Mutating a helical minibinder against an Actinomycetes carrier domain

The starting design is a 64-residue minibinder that lays its first and third helices against a mostly helical patch on its target, a carrier domain-containing protein from Actinomycetes.

Target sequence: MQFMADAASVQQVEEQPRLIGLVRSAWRDTLGYDTPDDDTSFFDAGGDSFVLISLIAKMAKSSGITITPVDVLRAPTIRAQAALLDRMRDDDRGEPR

Starting binder sequence: MKKEVKLLLEFAKKTIRDFGSFLDRALNGELEEVYSEEEIIEKAKQFIQMLKEIFEEIEKEAKQ

In the middle of the interface, binder F11 rests against target F43, L52, P69 and L73, with binder M50 nearby. On one side, binder T15 and D18 hydrogen-bond to target S49, while binder F22 and F47 meet target F50. On the other, binder E4, E57 and E61 form salt bridges with target R74.

All structures and outcomes here come from computed predictions, not from measured affinities. Each variant is made from the best design so far, called the current lead, and mutated positions always belong to the binder.

Following F to Q at position 47, the binder is predicted to bind more strongly than the starting design. The phenylalanine, on helix 3, lies against target S49, F50 and I53. Glutamine gives up I53 but keeps the others, and it hydrogen-bonds to both the side chain and the backbone of S49. Binder T15 and D18 each lose a hydrogen bond to that serine, and binder F11 shifts from target P69 to S49. The amide probably suits the serine's polar groups in a way a phenyl ring cannot. This variant becomes the current lead.

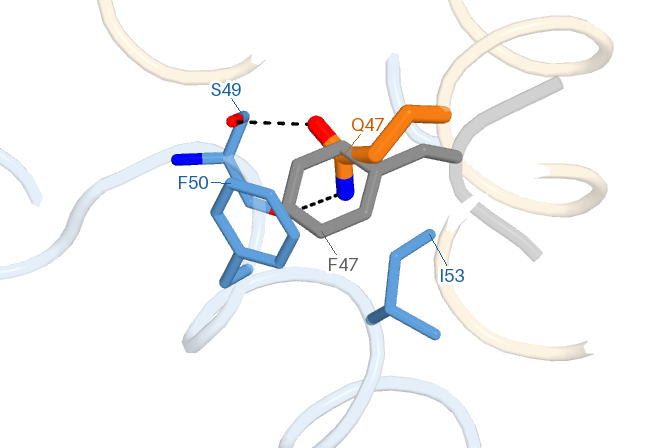
F to Q at position 47, with the old side chain in gray, the new one in orange and target S49, F50 and I53 in blue. Each close-up shows one of several predicted models, with close polar atoms joined by dashes; the discussion ignores those that don't recur across predictions.

Against the current lead, K to R at position 6 is predicted to be worse. Neither side chain makes a lasting contact with the target from this helix 1 position, so the contacts do not explain the loss.

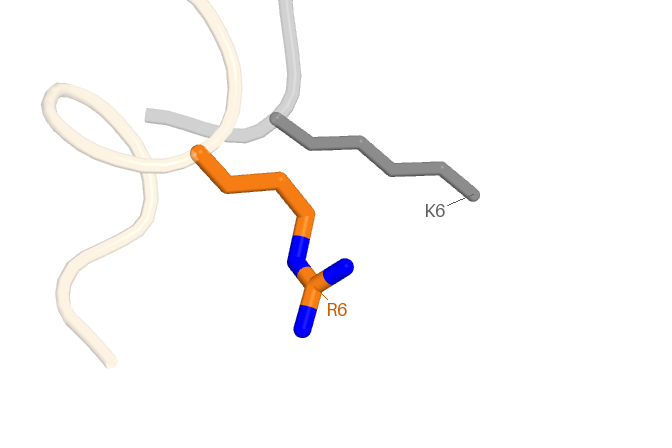
K to R at position 6, with no target residue near enough to be drawn.

If E to I at position 57 is tested, it should come out behind the current lead. The glutamate on helix 3 touches target V70 and pairs with target R74. Isoleucine keeps only V70, and the salt bridge from binder E61 to R74 disappears too. A hydrophobic contact seems a poor substitute for charge pairing here.

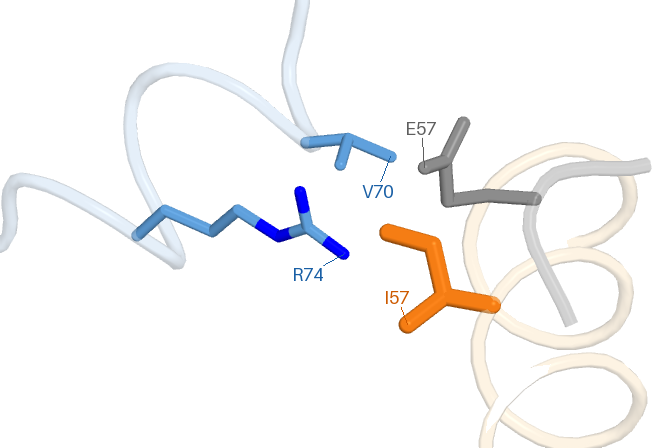
E to I at position 57, with target V70 and R74.

Following E to A at position 4, T to H at position 15 and D to Y at position 18, predicted binding is much weaker. In the lead, these helix 1 residues respectively pair with target R74, touch target S49 and sit near target D48. The variant has no reliable modelled placement. Lost charge and crowding around the serine are both plausible, but the mutations cannot be judged separately.

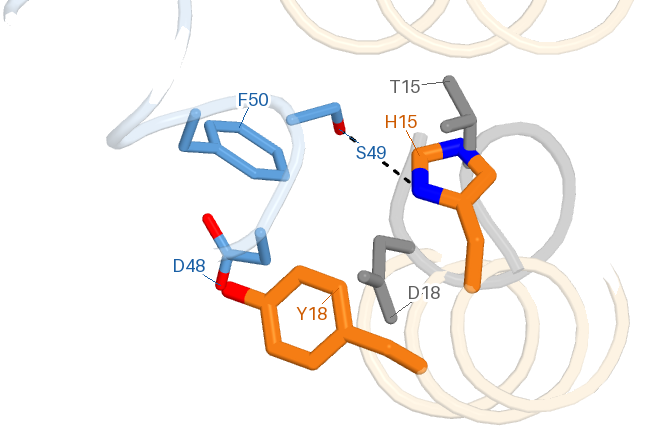
D to Y at position 18 and T to H at position 15, with target D48, S49 and F50.

Compared with the current lead, F to L at position 22 is predicted to be far worse. Both side chains reach target F50 from helix 1. With leucine, however, binder Q47 loses its hydrogen bond to the target S49 backbone, while binder D18 bonds to that serine and touches target F50. The aromatic ring may provide a fit that also keeps Q47 in place.

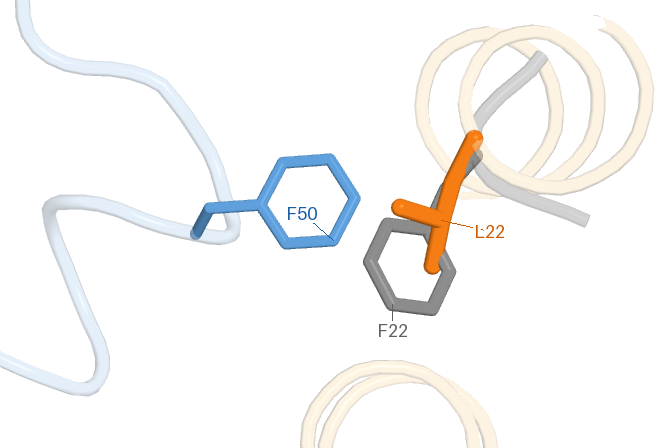
F to L at position 22, with target F50.

A variant with F to M at position 19, M to I at position 50 and E to M at position 53 is expected to fall behind the current lead. Position 19 still only grazes target F50. Isoleucine keeps target I53 and P69 but loses S49, and the new methionine at 53 settles against target T68, P69 and V70, which the glutamate hardly reaches. Binder F11 moves from target S49 to P69, and binder D18 and K43 pick up target F50. The added contact brings no net benefit, and no single mutation can be blamed.

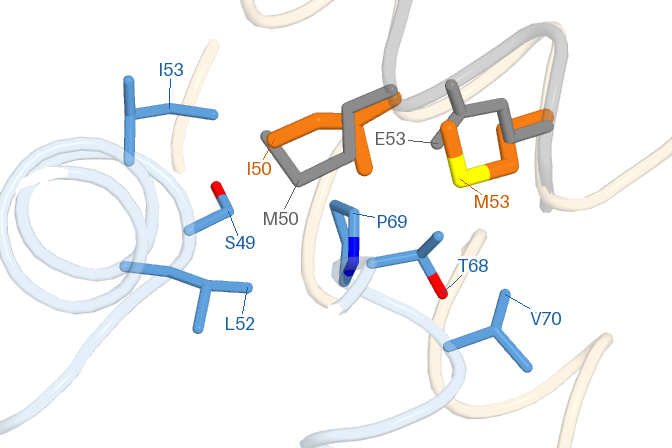
M to I at position 50 and E to M at position 53, with target S49, L52, I53, T68, P69 and V70.

After Q to Y at position 47, the binder is predicted to bind far more weakly. Glutamine hydrogen-bonds to target S49, whereas the tyrosine variant cannot be placed with confidence. Since phenylalanine fits here in the starting design, the extra hydroxyl may make the rigid side chain too long.

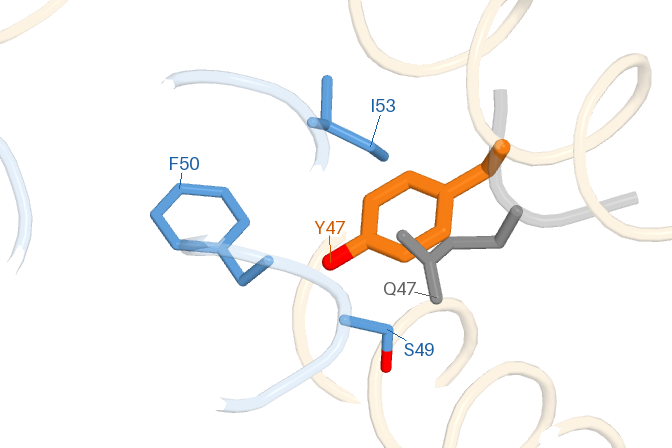
Q to Y at position 47, with target S49, F50 and I53.

Relative to the current lead, F to R at position 22 is computed to be far worse. Arginine keeps the contact with target F50 and adds a salt bridge to target D48. Around it, binder D18 moves against target D48 and bonds to the S49 backbone, while binder F11 and Q47 lose their close fit against S49. The new charge pair apparently cannot replace an aromatic partner for F50.

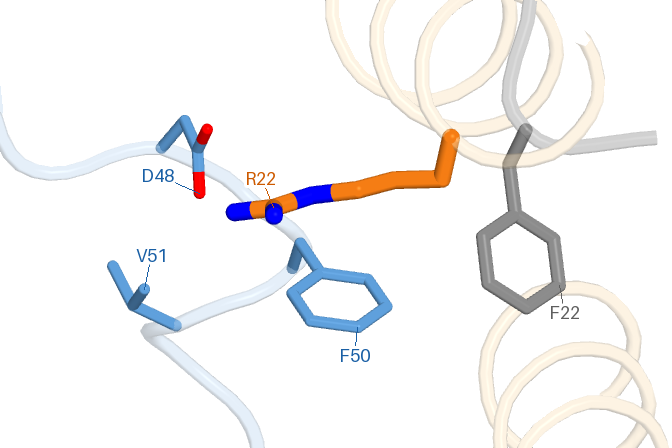
F to R at position 22, with target D48, F50 and V51.

If F to W at position 11, F to I at position 22 and Q to L at position 47 are tested together, they should land far behind the current lead. They alter the residue in the central hydrophobic patch, remove a ring beside target F50 and take away the amide that bonds to target S49. No trustworthy arrangement of the complex emerges, and any of the three could be responsible.

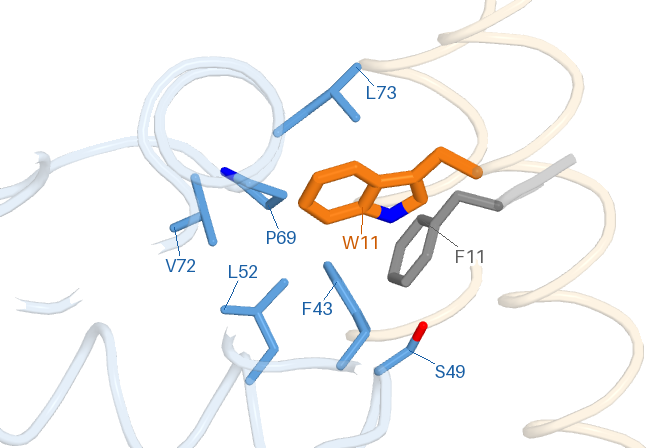
F to W at position 11, with target F43, S49, L52, P69, V72 and L73.

Following Q to S at position 47, modelled binding is much weaker. Serine still touches target F50 but makes none of glutamine's hydrogen bonds to target S49. Binder D18 takes over bonding to S49, while binder F11 and T15 lose touch with it. Being polar is evidently not enough, and serine is probably too short to reach.

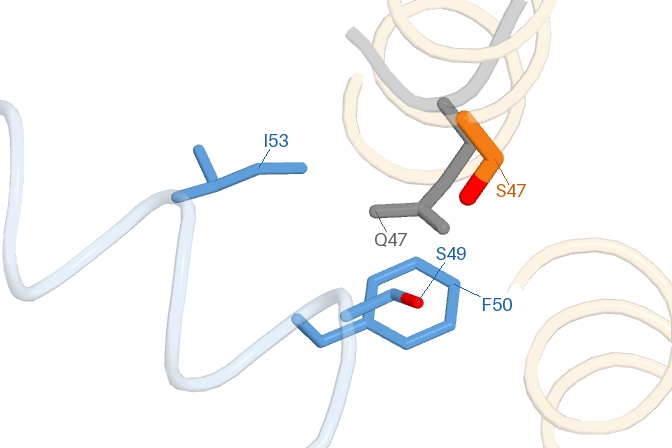
Q to S at position 47, with target S49, F50 and I53.

Set against the current lead, K to H at position 14 is predicted to be worse. The lysine on helix 1 only brushes target D48, and histidine has no stable target contact. Lysine's positive charge may ease the repulsion between target D48 and binder D18, though so faint a contact is thin evidence.

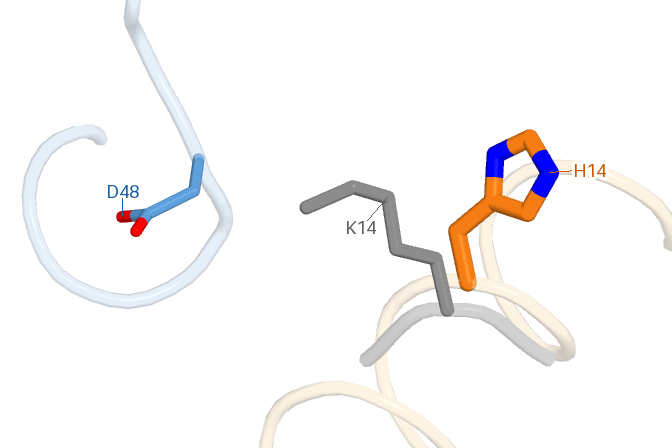
K to H at position 14, with target D48.

With F to Y at position 11, the binder is expected to come out far behind the current lead. Phenylalanine contacts target F43, S49, L52 and L73, and tyrosine retains only F43 and L73. A hydroxyl is costly to bury among nonpolar side chains, which may push the ring out of its seat.

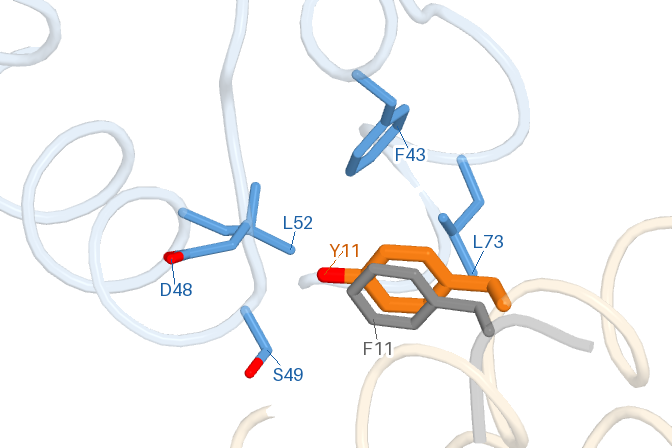
F to Y at position 11, with target F43, D48, S49, L52 and L73.

After M to Y at position 50, the binder is predicted to hold the target much more weakly. The methionine on helix 3 fits among target S49, I53 and P69, while the tyrosine variant has no dependable bound structure. There is probably too little room for a large, rigid ring with a polar tip.

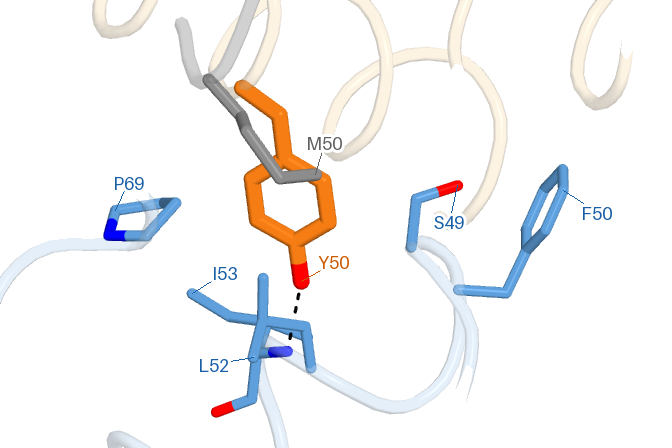
M to Y at position 50, with target S49, F50, L52, I53 and P69.

Against the current lead, the combination of E to W at position 4, F to Y at position 11 and E to Q at position 57 is computed to be far worse. Both glutamates lose their salt bridges to target R74: tryptophan makes no persistent contact, and glutamine keeps only target V70. The tyrosine now hydrogen-bonds to the target P69 backbone but again loses L52, and binder D18 gains contacts with target S49 and F50. Tyrosine alone already gives a large predicted loss, so the cost of the missing charges is unclear.

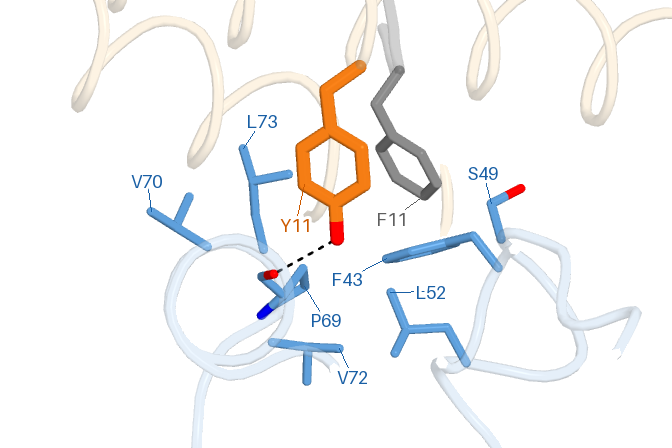
F to Y at position 11, with target F43, S49, L52, P69, V70, V72 and L73.

If F to L at position 19, F to I at position 22 and Q to M at position 47 are tested together, they should trail the current lead by a wide margin. Position 19 loses its faint contact with target F50. Positions 22 and 47 still touch that ring, but methionine does not reproduce glutamine's hydrogen bonds to target S49. New contacts from binder K43 to target F50 and binder M50 to target L52 do not compensate. The result agrees with the single mutations at 22 and 47 without isolating either.

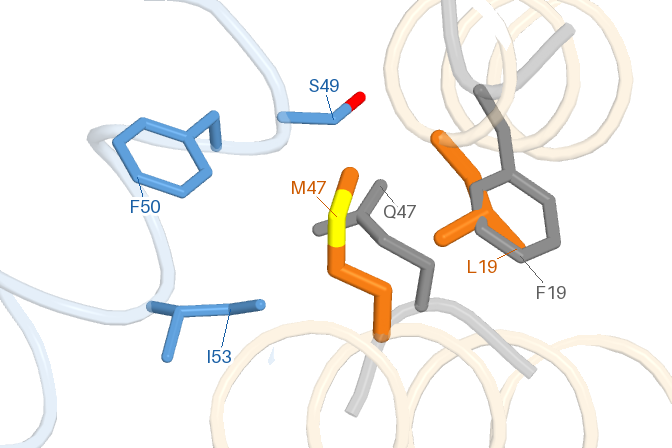
Q to M at position 47 and F to L at position 19, with target S49, F50 and I53.

Following M to I at position 50, E to N at position 53 and A to V at position 62, all on helix 3, the binder is predicted to bind more strongly. Isoleucine preserves methionine's contacts with target S49, I53 and P69. Where the glutamate only skims the surface, asparagine sits against target P69 and V70 and hydrogen-bonds to the V70 backbone. Position 62 stays off the target, and binder F11 exchanges target S49 for P69 and V70. The asparagine is a tempting explanation, since I50 also appears in an earlier, weaker variant, but nothing isolates it. All three mutations are carried into the new lead.

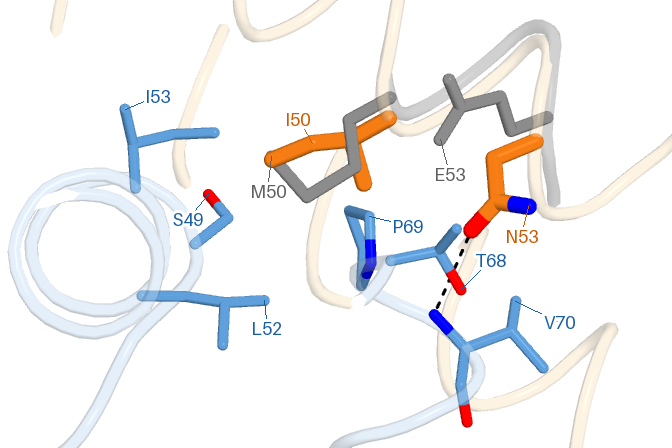
M to I at position 50 and E to N at position 53, with target S49, L52, I53, T68, P69 and V70.

Compared with this new lead, D to G at position 18 is predicted to be worse. The aspartate sits close to the like charge of target D48. Glycine removes that repulsion but scarcely reaches target F50, and binder F11 loses target P69 and V70. Glycine favors helices poorly and may loosen helix 1, so D18 stays.

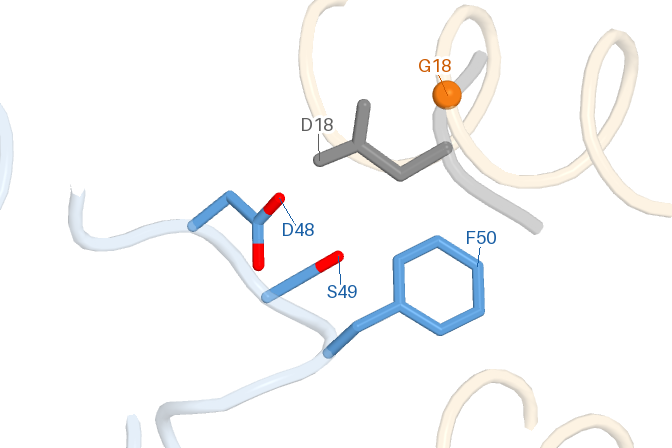
D to G at position 18, with target D48, S49 and F50.

The best design overall carries F to Q at position 47, M to I at position 50, E to N at position 53 and A to V at position 62. It is predicted to be far better than the starting design, and its interface is modelled with confidence.

Final binder sequence: MKKEVKLLLEFAKKTIRDFGSFLDRALNGELEEVYSEEEIIEKAKQQIQILKNIFEEIEKEVKQ

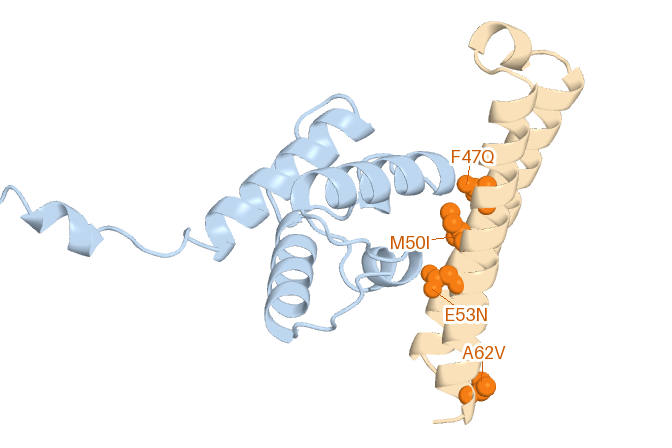
The final complex, with the target in pale blue, the binder in pale orange and the side chains that differ from the start as orange spheres.

Against this target, the predictions favor a closely fitted hydrophobic center flanked by amides that reach the target backbone. On helix 1, they favor phenylalanine at position 11 for the patch formed by target F43, L52, P69, V70 and L73, and phenylalanine at 22 for target F50. On helix 3, they favor glutamine at 47 to bond with target S49 and a nonaromatic hydrophobic residue at 50 beside target I53 and P69. Asparagine at 53, bonded to the target V70 backbone, is supported as part of a combination. Glutamates at 4, 57 and 61 supply the negative charge around target R74.

The predictions disfavor tyrosine at 11, 47 or 50, loss of the ring at 22, loss of the amide at 47, loss of the charge at 57 and glycine at 18. They also prefer the lysines at 6 and 14 to the replacements tried, even though these positions have little or no contact with the target.